# Reshaping an antibody against a plant U-box domain

Our target is the U-box domain of Arabidopsis thaliana U-box domain-containing protein 26.

Target sequence: QIPYHFRCPISLDLMSDPVTISTGQTYDRTSIDSWIAMGNTTCPVTRVALSDFTLIPNHTLRRLIQEWCVANRSN

Starting antibody Fv, numbered sequentially along each chain: VH: QVQLVQSGAEVKKPGASVKVSCKASGYNSNIGDINWVRQAPGQGLEWMGWITFEVGNTNYAQKVQGRVTMTADTSTSTAYMDLRSLRSDDTAVYYCAREDYPPPYYVMSVWGQGTTVTVSS VL: DIVMTQTPLSLSVTPGQPASISCKSSQSLVIRGGYSDLYWYLQKPGQPPQLLIYKASNRFSGVPDRFSGSGSGTDFTLKISRVEAEDVGIYYCMQDLQNLATFGQGTKVEIK

Folding the sequences together gives this model.
Amino acid sequence: QIPYHFRCPISLDLMSDPVTISTGQTYDRTSIDSWIAMGNTTCPVTRVALSDFTLIPNHTLRRLIQEWCVANRSN
Amino acid sequence: QVQLVQSGAEVKKPGASVKVSCKASGYNSNIGDINWVRQAPGQGLEWMGWITFEVGNTNYAQKVQGRVTMTADTSTSTAYMDLRSLRSDDTAVYYCAREDYPPPYYVMSVWGQGTTVTVSS
Amino acid sequence: DIVMTQTPLSLSVTPGQPASISCKSSQSLVIRGGYSDLYWYLQKPGQPPQLLIYKASNRFSGVPDRFSGSGSGTDFTLKISRVEAEDVGIYYCMQDLQNLATFGQGTKVEIK
């Protein structure tokens, strides 16, 4: 029932802190942090090499997820 | 837990092509990548390449570059390996393999049962 | 491609005794964070390979603690502290650096 694009590609759970990496793919912060901490240097979804390890918050996606949660809580 | 089920055994003549399927089922069946690994009789494991399931990016081993095409159909959760211009030394068991989710990621932690391809004249 | 060389290629072990398998790579396998991108697989007779060790020294889920991996860079070792009958099969090291995997030749382990 959770929309596909609201799920982290790594954890498959609803994202709580969506962040975008250098390939344009978005993950939950804790999941992509763990991926990088294990020494991996590629994007999990695309296998393209990461140019840097900067995590940019995806404020729009966070807002959309929050709105979806509100809309689906009441029934 | 993801499970991989491969298509049945094939017997081919030199010069033909073979297409082996690998159907993923269970949780996360459409996410991650599929590796293809073959094993000739009495020989070791030989990696052939991988395909990313959702985006379709591929990378092939140099030895099979130009003769192999890997594809994926997310609607059926099935990956395919098409090997062309078959030679007798392509006789092998062909495996598909992928990582199981969630983290931490493991390389080729889940394997299909194998597909025997025999190339003989 | 990165060449993986295993020694010995065959090993005959008395049950309950230790076994040790060496794997050497033609290039360093060190990745970010100091890990080495080195994996060990066991292929039991008639079965597909199964993962034992990831990132050189980490046991995969369900793998008995008699299996241990060590090494870094180019030299790696798999040890079985007490070989059991179910450990028979062919052991492979594998690297996955640069999105290109290669396997060692395999080490066949048999019970004496």
């Amino acid at each position: 029932q959770i929309p596909y694009h609201f799920r982290c590609p790594i954890s498959l759970d609803l994202m709580s802190d969506p962040v975008t990496i250098s390939t344009g793919q978005t993950y939950d912060r804790t999941s992509i942090d763990s991926w990088i901490a294990m020494g991996n240097t590629t994007c999990p979804v695309t296998r393209v090499a990461l140019s840097d390890f900067t995590l940019i918050p995806n404020h729009t996606l966070r807002r959309l997820i929050q709105e979806w949660c509100v809309a689906n809580r009441s029934n | 837990q993801v499970q991989l089920v491969q298509s049945g055994a094939e017997v081919k003549k030199p010069g033909a092509s073979v297409k082996v399927s690998c159907k993923a089922s269970g949780y996360n069946s459409n996410i991650g990548d599929i590796n293809w690994v073959r094993q000739a009789p009495g020989q070791g494991l030989e990696w052939m390449g991988w395909i990313t399931f959702e985006v379709g990016n591929t990378n092939y081993a140099q030895k099979v570059q130009g003769r192999v095409t890997m594809t994926a159909d997310t609607s059926t959760s099935t990956a395919y390996m098409d090997l062309r211009s078959l030679r007798s030394d392509d006789t092998a068991v062909y495996y598909c393999a992928r990582e199981d989710y969630p983290p931490p990621y493991y390389v080729m932690s889940v394997w299909g049962q194998g597909t025997t391809v025999t190339v003989s004249s | 491609d990165i060449v993986m060389t295993q020694t010995p290629l065959s090993l005959s072990v008395t049950p309950g005794q230790p076994a040790s398998i060496s794997c050497k790579s033609s290039q360093s396998l060190v990745i970010r964070g100091g890990y080495s991108d080195l994996y060990w697989y066991l292929q039991k007779p008639g079965q597909p390979p199964q993962l034992l060790i990831y990132k050189a020294s980490n046991r995969f889920s369900g793998v008995p603690d008699r299996f241990s991996g060590s090494g870094s860079g180019t030299d790696f070792t798999l040890k079985i502290s007490r070989v059991e009958a179910e450990d028979v099969g062919i052991y492979y090291c594998m690297q996955d650096l640069q999105n290109l995997a290669t396997f060692g030749q395999g080490t066949k382990v048999e019970i004496k």

Every structure and outcome here is a model prediction, so experiments might tell a different story.

## 1. Heavy-chain Asn28Ile and Glu54Val

We begin with heavy-chain Asn28Ile and Glu54Val. Asn28 rests against target Leu12, and Glu54 hydrogen-bonds to target Tyr4. Predicted binding is essentially unchanged, so the starting design remains our reference, the best so far. Both contacts fade, but new ones elsewhere, with target Ile10, Ser11 and Pro44, may compensate.

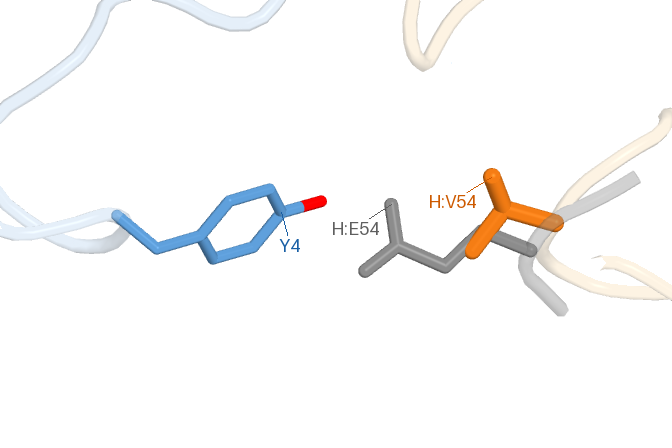
Heavy-chain Glu54Val near Tyr4, with the old side chain gray, the new one orange and target residues blue. Only one of the repeated predictions is pictured each time, with dashes for its possible hydrogen bonds; a bond that most other predictions lack is treated as absent in the text.

## 2. Heavy-chain Pro102Gln and light-chain Arg32Tyr

Heavy-chain Pro102 grazes target Ile10 and Ser11. Light-chain Arg32 hydrogen-bonds to the target's Ile36 backbone and lies against Gly39, Thr41 and Phe53. With Pro102Gln and Arg32Tyr, predicted binding is sharply reduced. The model cannot place this candidate reliably, and we cannot separate the two changes.

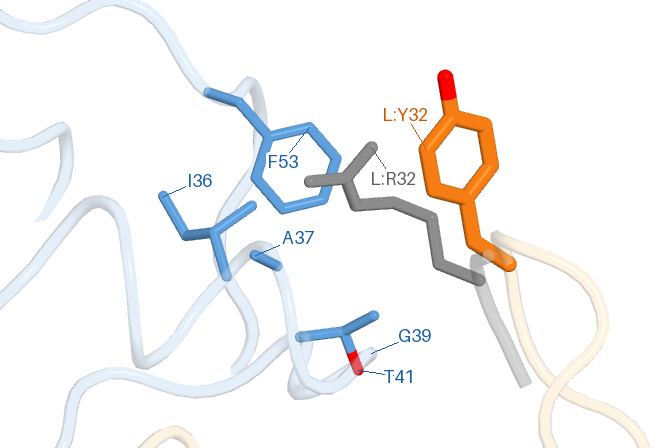
Light-chain Arg32Tyr, overlaid on the reference pose, near target Ile36, Gly39, Thr41 and Phe53.

## 3. Light-chain Ile31Tyr and Lys55Val

Next, light-chain Ile31Tyr enlarges a residue touching target Gly39, while Lys55Val replaces a hydrogen-bond partner of target Asn40. This candidate is far less likely to bind, by the model. No dependable structure emerges, so crowding and a lost bond are only possibilities.

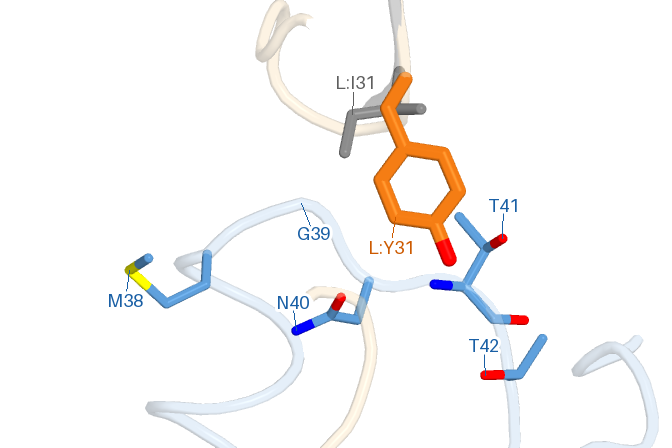
Light-chain Ile31Tyr, overlaid on the reference pose, beside target Met38 through Thr42.

## 4. Heavy-chain Val55Thr

Heavy-chain Val55 sits against target Thr46, and Val55Thr swaps one methyl group for a hydroxyl. That is predicted to be very harmful. The antibody's placement becomes uncertain. Since the two side chains are similar in size, this spot may prefer a nonpolar surface.

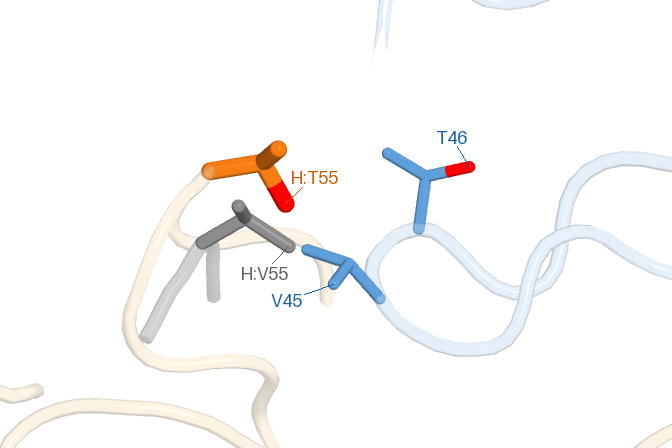
Heavy-chain Val55Thr beside target Val45 and Thr46.

## 5. Heavy-chain Thr52Val and light-chain Asn99Asp

Now consider target Arg47. Heavy-chain Thr52 touches it, and light-chain Asn99 hydrogen-bonds to its side chain and backbone. Thr52Val with Asn99Asp greatly reduces predicted binding and leaves no trustworthy complex. Aspartate complements arginine's charge, but it lacks asparagine's hydrogen-bond donor, which may matter here.

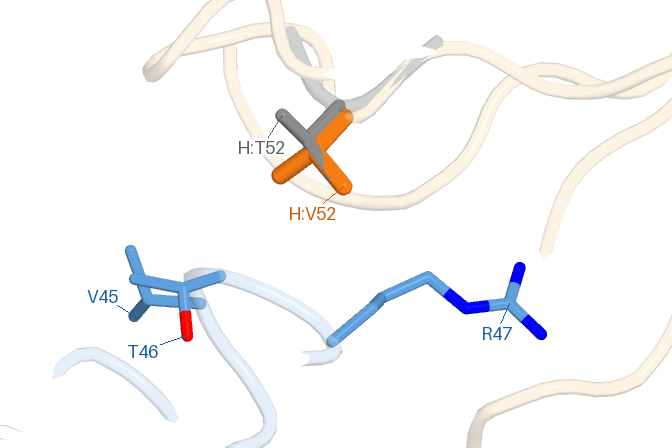
Heavy-chain Thr52Val, overlaid on the reference pose, near target Val45, Thr46 and Arg47.

## 6. Heavy-chain Tyr101Glu and light-chain Arg32Gly

Heavy-chain Tyr101Glu puts a charge where a ring brushes target Pro9 and Ile10. Light-chain Arg32Gly removes the side chain reaching target Ile36, Gly39, Thr41 and Phe53. The pair is predicted to be harmful. The geometry is unresolved, though losing arginine's reach is a plausible cost.

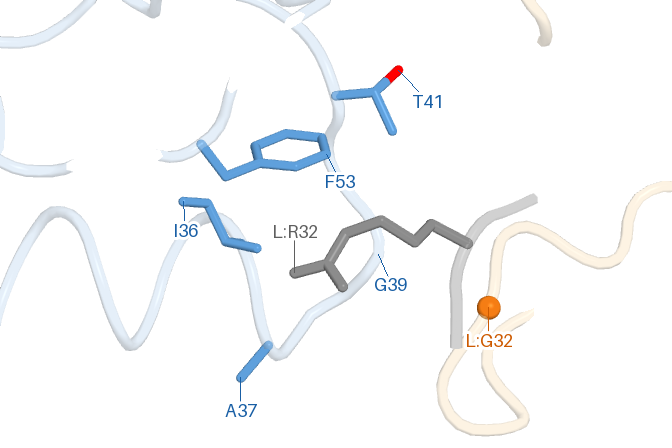
Light-chain Arg32Gly near target Ile36, Gly39, Thr41 and Phe53.

## 7. Heavy-chain Pro104Tyr and Tyr105Thr

In the third heavy-chain binding loop, Pro104 has no lasting target contact, and Tyr105 only skims target Trp35. With Pro104Tyr and Tyr105Thr, predicted binding is improved, and this becomes the reference.

Tyr104 lies against target Ile10, Ser31 and Ser34, and its backbone hydrogen-bonds to target Asn40. Thr105 makes only glancing contact. Heavy-chain Tyr101 now engages target Trp35 and Pro44. Target Arg47 gains a salt bridge to heavy-chain Glu99 and loses one to light-chain Asp96, while heavy-chain Tyr27 leaves target Leu12. Together, the changes probably let the loop's rings cover more of the target.

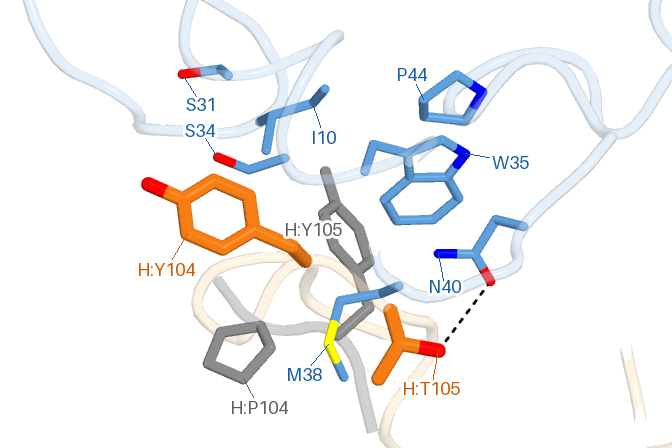
Heavy-chain Pro104Tyr and Tyr105Thr among target Ile10, Ser31, Ser34, Trp35 and Asn40.

## 8. Light-chain Tyr54Arg

Light-chain Tyr54, a framework residue, leans on target Met38. Tyr54Arg makes the antibody less likely to bind, by the model. Arginine finds no stable partner, and heavy-chain Glu54 and Glu99 lose their polar links to the target. Methionine's nonpolar side chain likely suits a ring better than a charge.

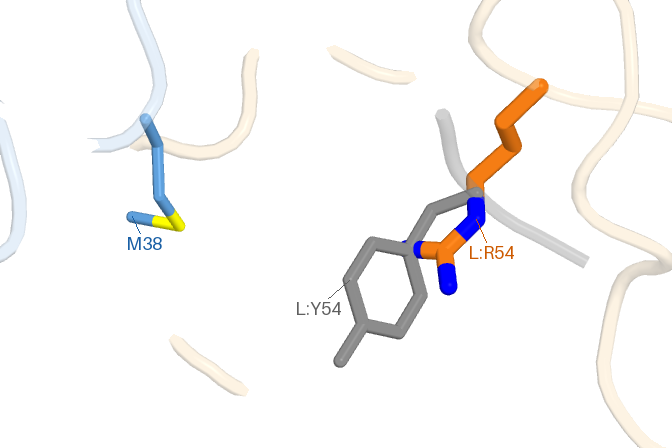
Light-chain Tyr54Arg beside target Met38.

## 9. Heavy-chain Trp50Leu

What about shrinking heavy-chain Trp50, which lies against target Arg47? Trp50Leu is predicted to be harmless, but offers no clear gain, so we keep tryptophan. Leucine still touches Arg47, and light-chain Asn99 adds contact there, suggesting that the large ring is dispensable.

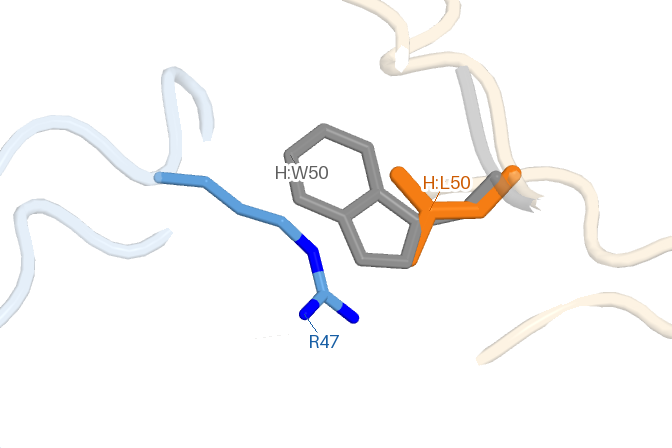
Heavy-chain Trp50Leu beside target Arg47.

## 10. Heavy-chain Val55Phe and Pro102Val

Heavy-chain Val55Phe enlarges the residue on target Thr46, and Pro102Val replaces a proline that grazes target Ile10. Predicted binding is greatly reduced. Without a reliable structure, contacts cannot tell us which change is responsible.

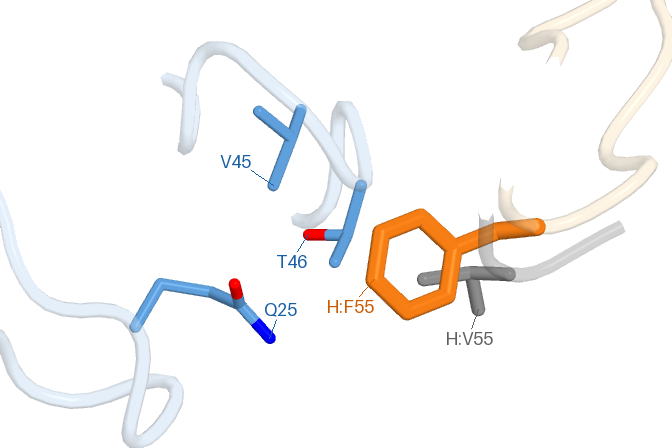
Heavy-chain Val55Phe near target Gln25, Val45 and Thr46.

## 11. Heavy-chain Pro102Val and light-chain Leu100Thr

Here heavy-chain Pro102Val, beside target Ile10, comes with light-chain Leu100Thr, at a position with no consistent target contact. By the model, this candidate is much less likely to bind, and its placement is uncertain. Every candidate lacking Pro102 has fared badly, so its rigid ring may shape the loop, although none changes it alone.

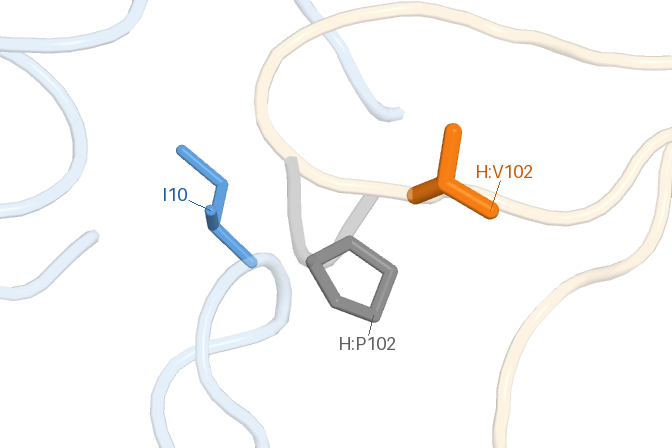
Heavy-chain Pro102Val beside target Ile10.

## 12. Heavy-chain Asn57Asp and Tyr106Trp

Heavy-chain Asn57 hydrogen-bonds to the target's Thr46 backbone. Heavy-chain Tyr106 nestles among target Trp35, Pro44 and Arg47, hydrogen-bonding to Thr42 and the backbones of Cys43 and Pro44. Asn57Asp with Tyr106Trp is predicted to be very harmful.

Asp57 loses its hold. Trp106 keeps target Trp35 and Pro44 but gives up the rest. Aspartate's inability to donate a hydrogen bond and tryptophan's bulk could each contribute.

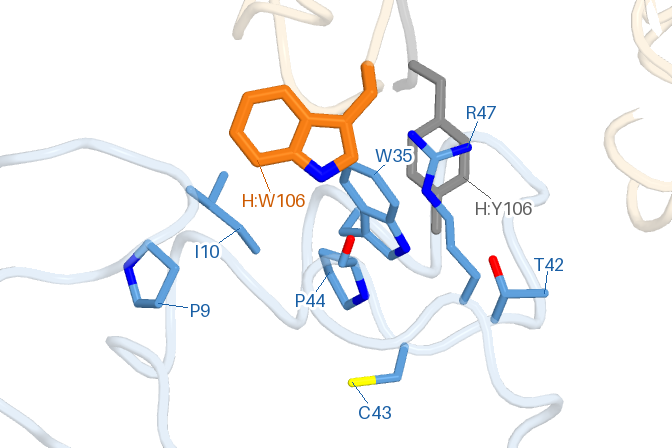
Heavy-chain Tyr106Trp among target Trp35, Thr42, Cys43, Pro44 and Arg47.

## 13. Heavy-chain Tyr101Ile and Tyr106Gly

Heavy-chain Tyr101Ile replaces the ring touching target Ile10, Trp35 and Pro44, while Tyr106Gly empties the site we just saw. Together they reduce predicted binding. Ile101 merely brushes target Ile10, Gly106 scarcely reaches target Arg47, and heavy-chain Tyr104 leaves target Ser31 and Ser34. Lost aromatic packing is the likely cost.

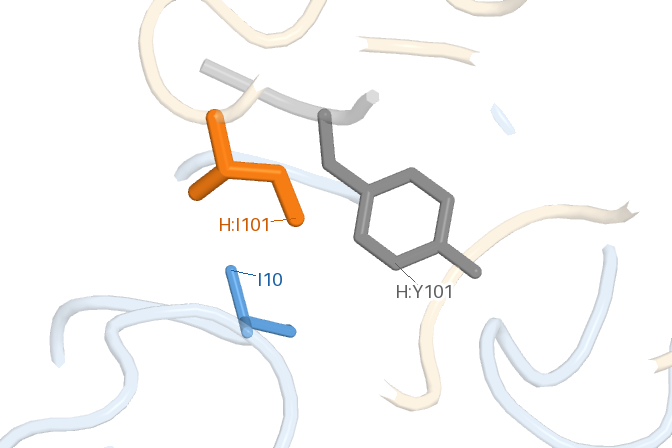
Heavy-chain Tyr101Ile near target Ile10, with the reference overlaid on the new pose.

## 14. Heavy-chain Tyr27Asp and Thr105Tyr

Heavy-chain Tyr27 currently has no regular target partner, and Thr105 lightly touches target Trp35 and Asn40. Tyr27Asp with Thr105Tyr is less likely to bind, by the model. Asp27 stays unengaged. Tyr105 reaches target Met38, but heavy-chain Tyr101 loses its packing against target Ile10 and Trp35, and Glu99 in the same loop loses its salt bridge. That looks like a poor trade.

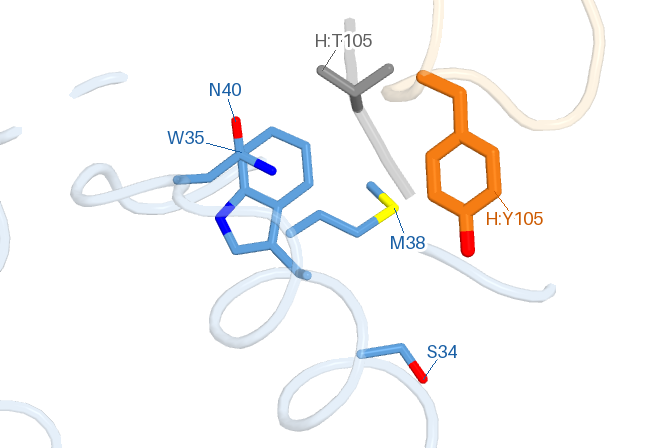
Heavy-chain Thr105Tyr near target Ser34, Trp35, Met38 and Asn40.

## 15. Heavy-chain Val55Phe and Glu99Thr

Heavy-chain Val55Phe returns at target Thr46, now with Glu99Thr, which replaces a salt-bridge partner of target Arg47. The pair is predicted to be helpful and becomes our reference.

Phe55 spreads across target Gln25, Val45 and Thr46, while Thr99 holds Arg47 through a hydrogen bond. Broader nonpolar contact may explain the gain, though neither change is tested alone. It also points further toward Pro102Val as the trouble in candidate 10.

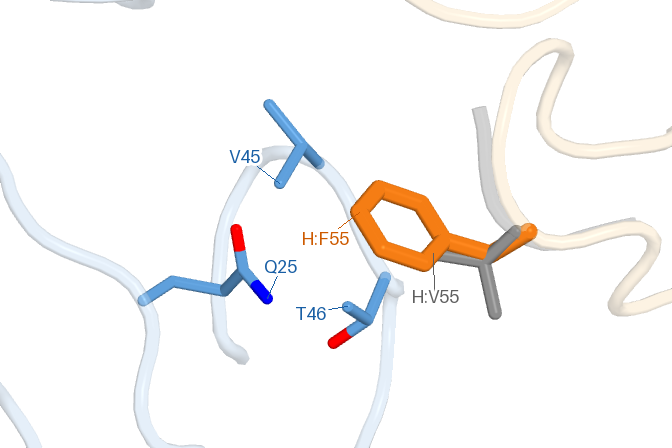
Heavy-chain Val55Phe beside target Gln25, Val45 and Thr46.

## 16. Heavy-chain Tyr106His

Heavy-chain Tyr106His puts a smaller ring where tyrosine meets target Trp35, Thr42, Cys43, Pro44 and Arg47. Predicted binding is about the same, and the reference stands. Histidine keeps Trp35, Arg47 and the Pro44 backbone bond, so tyrosine's other hydrogen bonds appear dispensable.

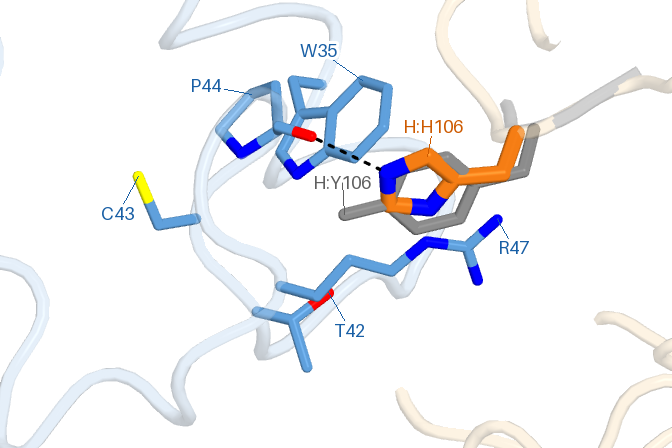
Heavy-chain Tyr106His among target Trp35, Thr42, Cys43, Pro44 and Arg47.

## 17. Heavy-chain Thr105Tyr

Now we see heavy-chain Thr105Tyr alone, where threonine skims target Trp35 and Asn40. It reduces predicted binding. The new ring hardly meets Trp35, and heavy-chain Tyr101 again loses target Ile10. Threonine probably helps by leaving its neighbors room to settle.

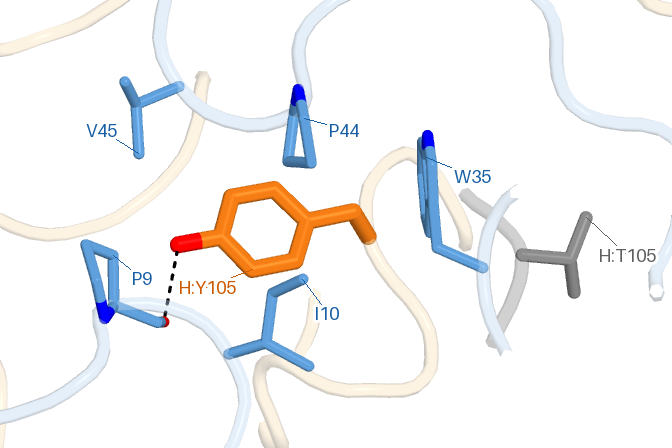
Heavy-chain Thr105Tyr with target Ile10, Trp35 and Pro44, the reference overlaid on the new pose.

## 18. Heavy-chain Tyr27Trp

In the current reference, heavy-chain Tyr27 touches and hydrogen-bonds to target Arg7. Tyr27Trp improves predicted binding, and we keep it. The hydrogen bond goes, but tryptophan spans target Tyr4, Arg7 and Leu12, while heavy-chain Ile31 releases Leu12. The broader ring's coverage seems to outweigh those losses.

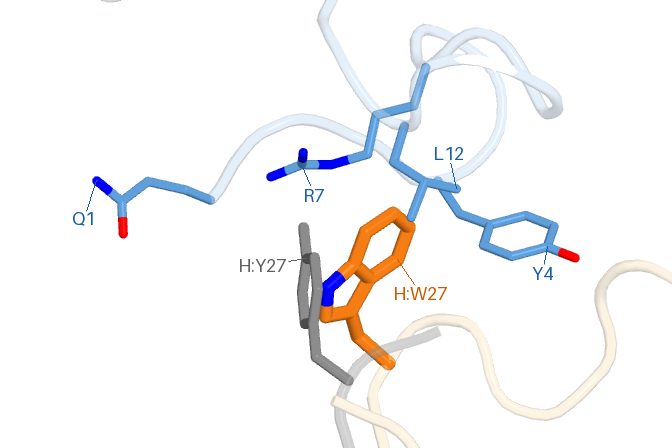
Heavy-chain Tyr27Trp near target Tyr4, Arg7 and Leu12.

## What this target wants

Candidate 18 is the best overall, with predicted binding greatly improved over the start and a confidently modelled interface. It carries heavy-chain Tyr27Trp, Val55Phe, Glu99Thr, Pro104Tyr and Tyr105Thr.

Final sequence: VH: QVQLVQSGAEVKKPGASVKVSCKASGWNSNIGDINWVRQAPGQGLEWMGWITFEFGNTNYAQKVQGRVTMTADTSTSTAYMDLRSLRSDDTAVYYCARTDYPPYTYVMSVWGQGTTVTVSS VL: DIVMTQTPLSLSVTPGQPASISCKSSQSLVIRGGYSDLYWYLQKPGQPPQLLIYKASNRFSGVPDRFSGSGSGTDFTLKISRVEAEDVGIYYCMQDLQNLATFGQGTKVEIK

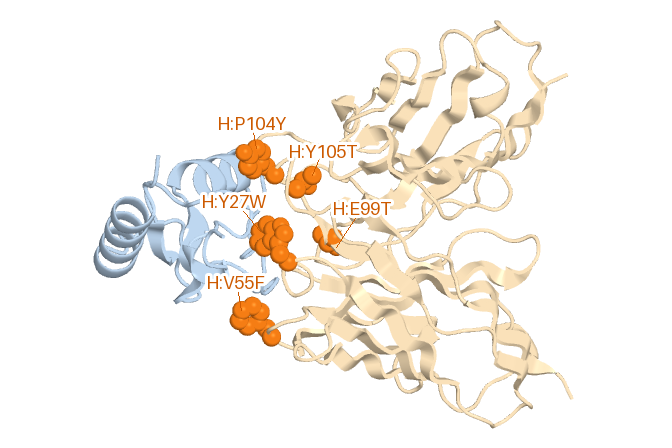
The whole final complex, with the target pale blue, the antibody pale orange and side chains that differ from the start as orange spheres.

The predictions favor broad aromatic coverage by the heavy chain: Trp27 over target Tyr4, Arg7 and Leu12; Phe55 over target Gln25, Val45 and Thr46; and Tyr101, Tyr104 and Tyr106 around target Ile10, Trp35 and Pro44. They prefer threonine to tyrosine at heavy-chain 105, and tolerate histidine at 106 and leucine at 50.

The favored design also keeps polar partners. Heavy-chain Asp33 and light-chain Asn99 hold target Arg47, and heavy-chain Asn57 bonds to the target's Thr46 backbone. Light-chain Arg32, Tyr54 and Lys55 grip the target around Ile36 to Thr41.

The predictions argue against threonine at heavy-chain 55 and arginine at light-chain 54. Less certainly, because those changes come in pairs, they discourage replacing heavy-chain Pro102 or light-chain Arg32, and turning either backbone-binding asparagine into aspartate.